# Reading a nanobody interface with ribosomal protein S7

The starting design is a 125-residue nanobody that sits against a patch of helices and loops on its target, ribosomal protein S7 from Candidatus Parvarchaeum acidiphilum ARMAN-4. All structures and outcomes here are computed predictions, plausible but unverified by experiment.

Target sequence: MNIVERLISHLMVPGHRGKKHLRTSKLMSGRFSTASNLVENAFDLISKDGLNPLQVLVKAIENSAPREEVMTLLIGGQRLAKQVDTAPIRRVDLALRWIAEGTYQLSATGKKADKALYEILTQAANNQDIAFPISKRVDTERQAASSR

Starting design: QVQLVESGGGVVQTGDSLMLSCTVSGHSLSRFVAGWFRQTPRKQREFVAAILRAVGVEIYGNSVKGRFTVSRDNAKNMVYLRMNSLKPEDTAVYFCAVNSKLPGILISESEYDYWGQGTQVTVSS

Numbering is sequential along each chain rather than by an antibody scheme. The binder's CDR2 loop lies across target Lys48, Asp49 and the helix bearing Tyr118, while its CDR3 loop meets target Gly50, Leu51, Lys59 and Asn126. In the binder's framework, the Tyr60 backbone hydrogen-bonds to target Gln128, and Lys65 forms a salt bridge with target Asp129.

## The CDR2 loop

Q: Does V55D damage the interface between this binder and the target?

A: Yes, binding is predicted to suffer. Binder Val55 rests against target Tyr118, and with aspartate there the binder cannot be placed reliably. A charged group probably pays to shed water beside that ring, and target Glu119 may repel it.

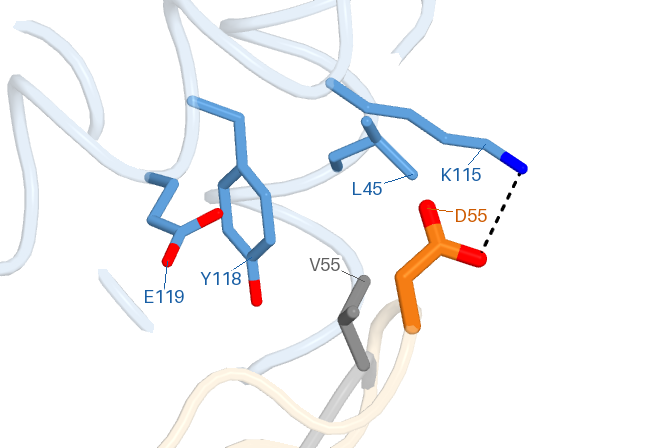
V55D is shown with the old side chain in gray, the new one in orange, and target Leu45, Lys115, Tyr118 and Glu119 in blue. Each close-up shows one of several predicted models, with close polar atoms joined by dashes; the text follows the consensus of the predictions, so the two can differ.

Q: What is the expected binding outcome of R53G relative to the starting design?

A: Likely impaired. Binder Arg53 hydrogen-bonds to the backbone of target Lys48, and both touches target Asp49 and bonds to it through its own backbone. The variant's placement is uncertain. Glycine may leave the loop too flexible to present that backbone well.

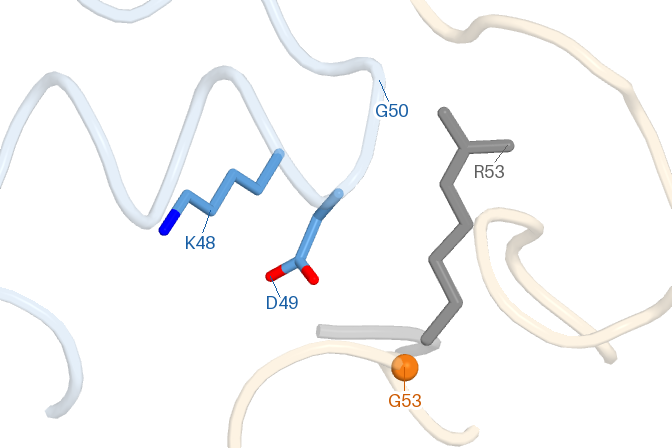
R53G is shown beside target Lys48, Asp49 and Gly50.

Q: True or false: relative to the starting design, would L52Y favor binding?

A: False; it is predicted to disfavor binding. Binder Leu52 fits against target Asp49 and Thr122. No dependable arrangement emerges with tyrosine, whose larger ring may crowd that space.

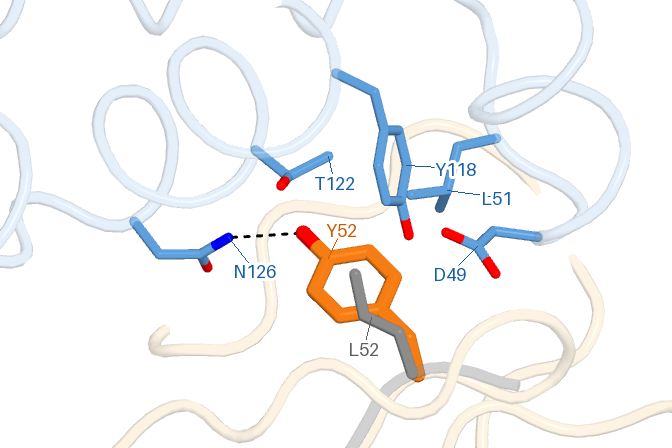
L52Y appears among target Asp49, Leu51, Tyr118, Thr122 and Asn126.

## CDR2 and CDR3 side by side

Q: How does V57K+L102E fare against the target compared with the starting design?

A: It is expected to fare worse. Binder Val57 contacts target Tyr118 and Glu119, while binder Leu102 covers target Gly50 and Leu51. The variant has no trustworthy fit. Both mutations put charge where a nonpolar side chain was packed, so either could be responsible.

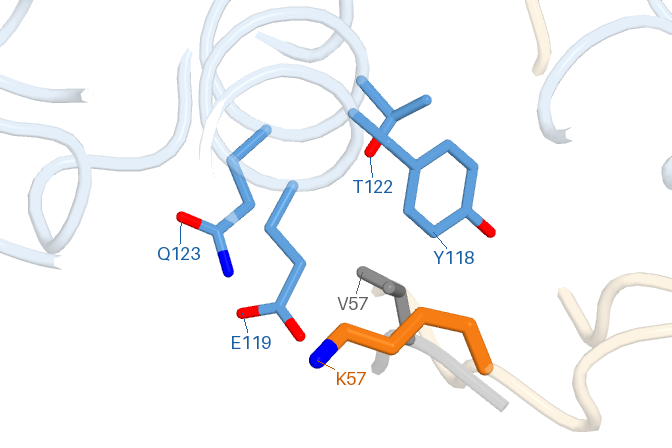
V57K is shown near target Tyr118, Glu119, Thr122 and Gln123.

Q: Does A54G+I107Y weaken or strengthen the association with the target?

A: It weakens the modelled association, so the starting design stays. Binder Ala54 touches target Lys48 and makes a backbone hydrogen bond to target Asp49, whereas binder Ile107 only grazes target Asn126. The variant's contacts are unresolved, leaving a looser CDR2 and a bulkier CDR3 as possible causes.

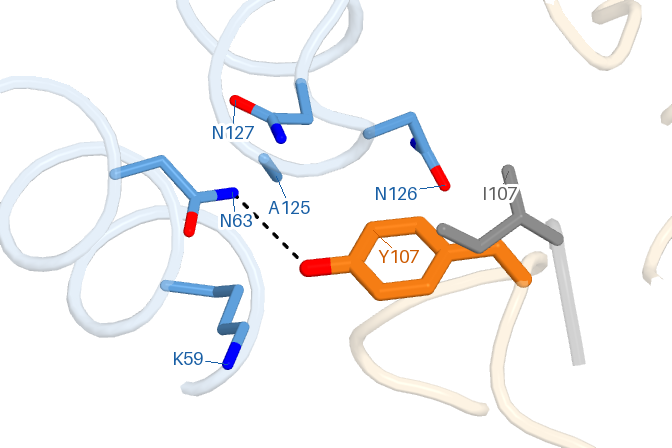
I107Y is shown with target Lys59, Asn63 and Ala125 through Asn127.

Q: Would R53T+P103G damage the interface?

A: No, it is predicted to benefit binding greatly, and it becomes the best design so far. Binder Thr53 keeps the backbone hydrogen bond to target Asp49 while giving up arginine's other contacts. Binder Gly103 trades proline's packing against target Leu51 for a backbone-to-backbone hydrogen bond with target Asn52. Binder Ala54 leaves target Lys48 and joins binder Val55 against target Leu45, and binder Val57 reaches target Gln123.

Threonine may brace CDR2 as glycine could not, and removing proline frees a backbone NH for bonding. Neither mutation is tested alone, so neither can claim the gain.

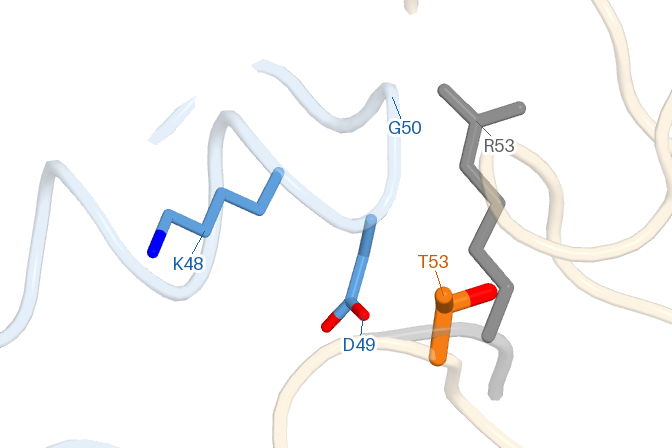
R53T appears next to target Lys48, Asp49 and Gly50.

Q: What binding outcome should we expect from G104A+L106F, relative to the best design so far?

A: Likely much impaired. Binder Gly104 only skims the target, whereas Ala104 presses on target Gln55 and Val56. Binder Phe106 keeps leucine's contacts with target Leu51 and Asn126, including the backbone hydrogen bond to the latter. Yet binder Val55 loses target Leu45, suggesting that added bulk under CDR3 shifts CDR2.

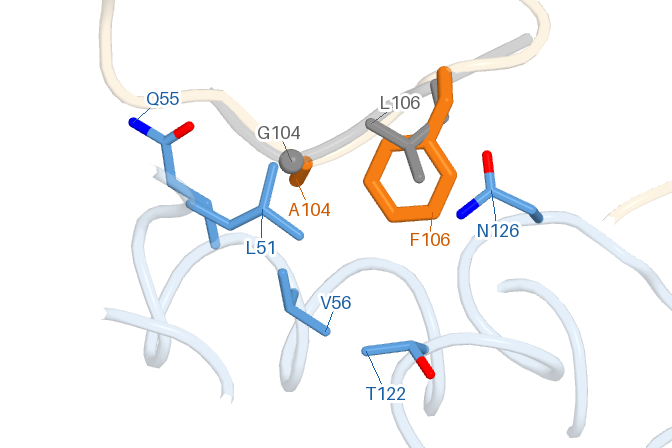
G104A+L106F is shown with target Leu51, Gln55, Val56, Thr122 and Asn126.

Q: True or false: would V57I favor binding over the best design so far?

A: False; it is computed to disfavor binding strongly. Binder Ile57 still meets target Tyr118 and Glu119 but loses target Gln123, and binder Val55 parts from target Leu45. In this setting, the loop seems unable to absorb even one extra carbon.

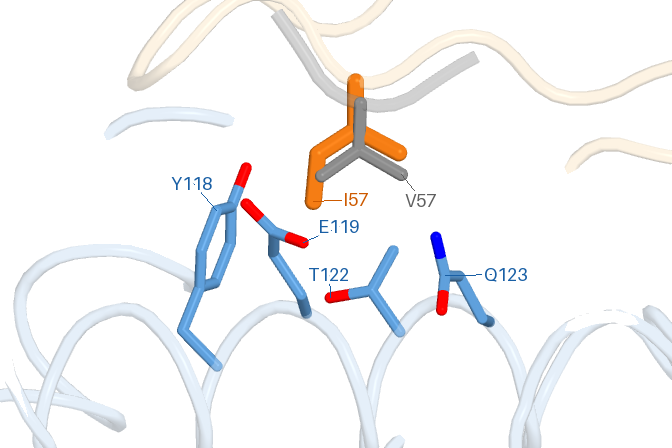
V57I appears against target Tyr118, Glu119, Thr122 and Gln123.

## The flanks of the interface

Q: How does F32Y+K101L compare with the best design so far?

A: It is predicted to fare far worse. Binder Phe32, in CDR1, has no consistent target contact, and binder Lys101 merely brushes target Gly50. The variant cannot be positioned with confidence, and these sparse contacts do not explain why.

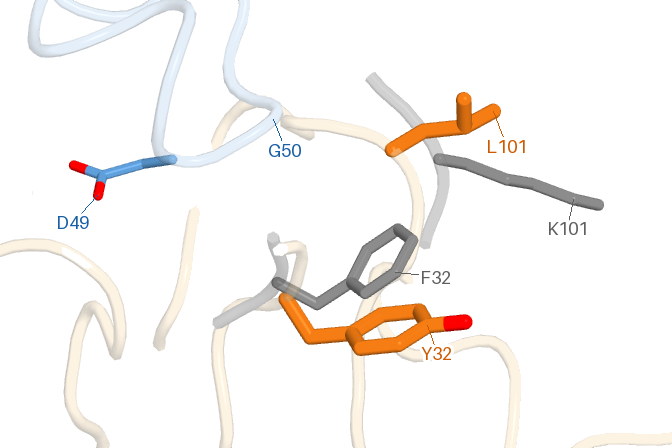
F32Y+K101L is laid onto the earlier design's pose, near target Asp49 and Gly50.

Q: Does I59H weaken or strengthen the binder's hold on the target?

A: It greatly weakens the predicted hold. Binder Ile59 lies against target Gln123, Asn126 and Gln128, and histidine yields no reliable complex. Although those neighbors are polar, a branched hydrocarbon may match their shape better than a flat ring with its own hydrogen-bonding needs.

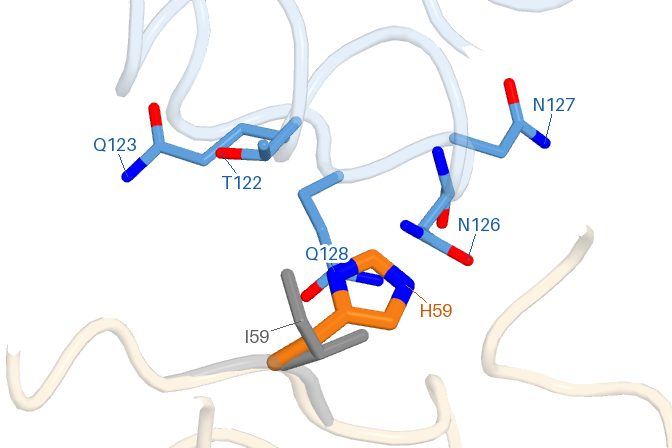
I59H is overlaid on the earlier design's pose, with target Thr122, Gln123, Asn126, Asn127 and Gln128.

## The loop tips and the target's helices

Q: Does A54G on its own damage the interface of the best design so far?

A: Yes, binding is expected to suffer. Binder Gly54 retains the backbone hydrogen bond to target Asp49, but both it and binder Val55 lose contact with target Leu45. Alanine's methyl group probably supplies packing and steadies the turn.

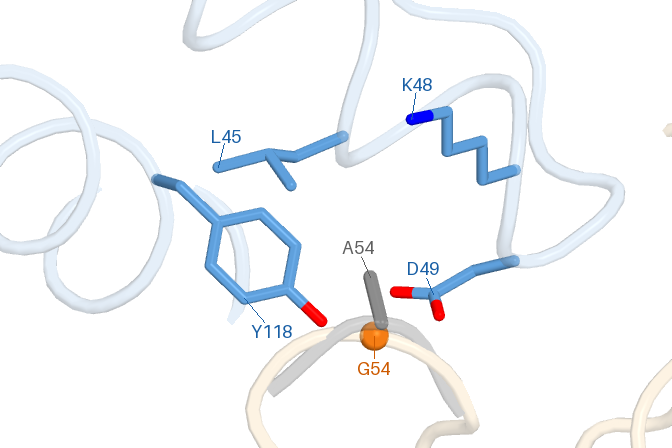
A54G is shown with target Leu45, Lys48, Asp49 and Tyr118.

Q: What is the predicted effect of I105V+L106T on binding, relative to the best design so far?

A: Likely a large impairment. Binder Ile105 leans on target Lys59, and binder Leu106 on target Leu51 and Asn126. Where the variant sits is unclear. Both mutations shrink nonpolar side chains and threonine adds a hydroxyl, so CDR3 may cover this surface less well.

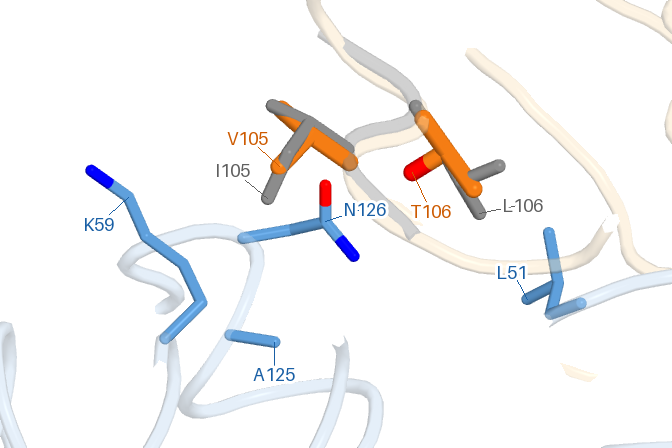
I105V+L106T is laid onto the earlier design's pose, beside target Leu51, Lys59, Ala125 and Asn126.

Q: True or false: compared with the best design so far, would A54D+G104A favor binding?

A: False; predicted binding is far poorer, with no settled placement. Binder Ala54 touches target Leu45 and bonds through its backbone to target Asp49, so aspartate could bring like charges together. At binder Gly104, a methyl group may crowd target Gln55 and Val56. Both variants containing G104A do far worse, but neither isolates it.

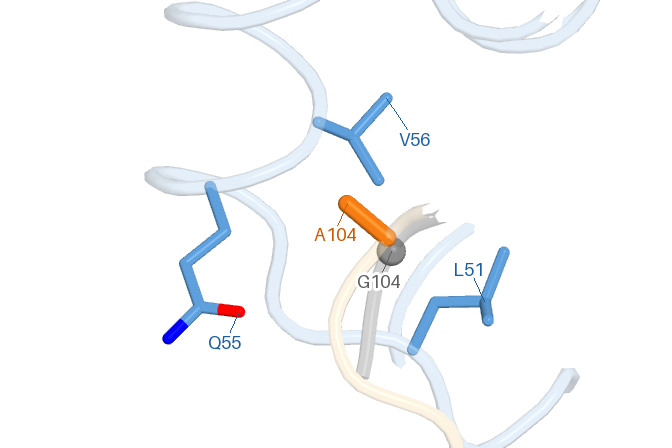
G104A appears beside target Leu51, Gln55 and Val56.

Q: How does L52G+V57I fare against the target compared with the best design so far?

A: It is predicted to fare better, and both mutations are carried forward. Binder Gly52 gives up leucine's packing against target Asp49 and Thr122, keeping only a glancing touch on Asp49. Binder Ile57 keeps target Tyr118 and Glu119, exchanges target Gln123 for Thr122, and gains backbone hydrogen bonds to target Asp49 and Tyr118. Binder Val55 adds packing and a backbone hydrogen bond to target Asp49, while binder Ala54 moves from target Leu45 back to Lys48.

V57I alone does far worse in the same background, so its effect depends on binder position 52. Removing leucine plausibly makes room for isoleucine and lets the loop's backbone close around target Asp49.

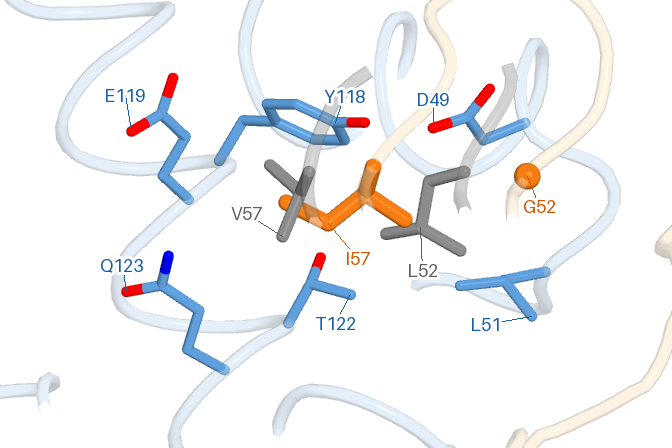
L52G+V57I is shown with target Asp49, Leu51, Tyr118, Glu119, Thr122 and Gln123.

Q: Does V55F+I105S weaken or strengthen this design's association with the target?

A: It sharply weakens the computed association. Binder Val55 nestles among target Leu45, Asp49 and Tyr118, where phenylalanine may be too large. Serine at binder position 105 probably sacrifices packing against target Lys59. No credible arrangement emerges, and the two effects cannot be separated.

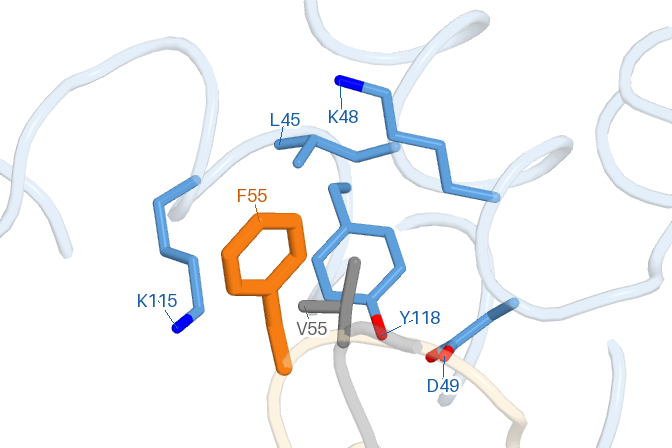
V55F is superimposed on the earlier design's pose, among target Leu45, Lys48, Asp49, Lys115 and Tyr118.

Q: Does I105L damage the interface of the best design so far?

A: No, it is expected to benefit binding, and it is kept. Binder Leu105 contacts target Lys59 just as isoleucine does, but binder Leu102 gains backbone-to-backbone hydrogen bonds with target Gly50 and Asn52. Moving the side chain's branch away from the backbone may let CDR3 align with that target loop without losing nonpolar bulk.

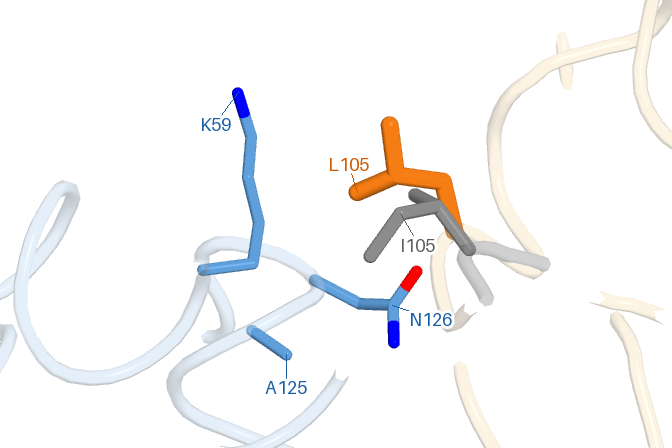
I105L is shown near target Lys59, Ala125 and Asn126.

## The whole interface

The best design overall carries L52G+R53T+V57I+P103G+I105L. It is predicted to bind far better than the starting design, and its interface is modelled with confidence.

Final design: QVQLVESGGGVVQTGDSLMLSCTVSGHSLSRFVAGWFRQTPRKQREFVAAIGTAVGIEIYGNSVKGRFTVSRDNAKNMVYLRMNSLKPEDTAVYFCAVNSKLGGLLISESEYDYWGQGTQVTVSS

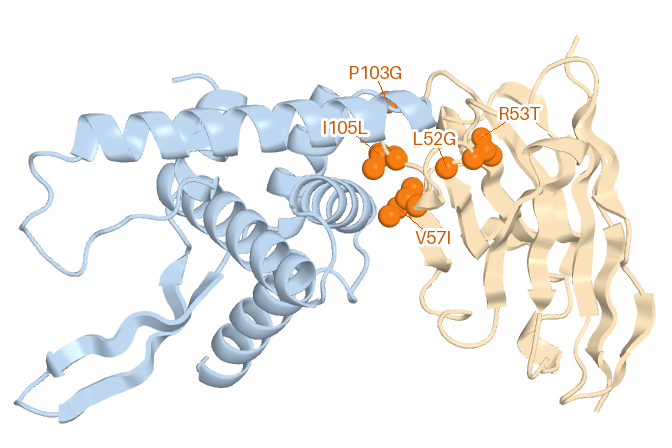
The whole final complex shows the target in pale blue and the binder in pale orange, with side chains that differ from the start as orange spheres.

In CDR2, the predictions favor compact side chains that let the backbone reach the target. Binder Ala54 and Val55 bond through their backbones to target Asp49, and Val55 also packs between target Leu45 and Tyr118. Binder Ile57 follows the target helix from Tyr118 to Gln123 when paired with binder Gly52, and binder Ile59 extends that nonpolar cover to target Asn126 and Gln128. Binder Thr53 is favored in company with Gly103.

In CDR3, they favor glycines flanked by aliphatic residues. Binder Leu102 and Gly103 pair with the backbone of the target's Gly50 to Asn52 loop, while binder Gly104, Leu106 and Ile107 offer backbone hydrogen bonds to target Asn126. Binder Leu102 and Leu106, with Val33 from CDR1, cover target Leu51, and leucine is preferred at binder position 105, against target Lys59.

The predictions argue against charge at binder position 55, tyrosine at 52, histidine at 59 and glycine at 53 or 54. Paired mutations suggest, less firmly, avoiding charge at binder positions 54, 57 and 102, added bulk at 55, 104 and 106, and smaller or polar side chains at 105 and 106.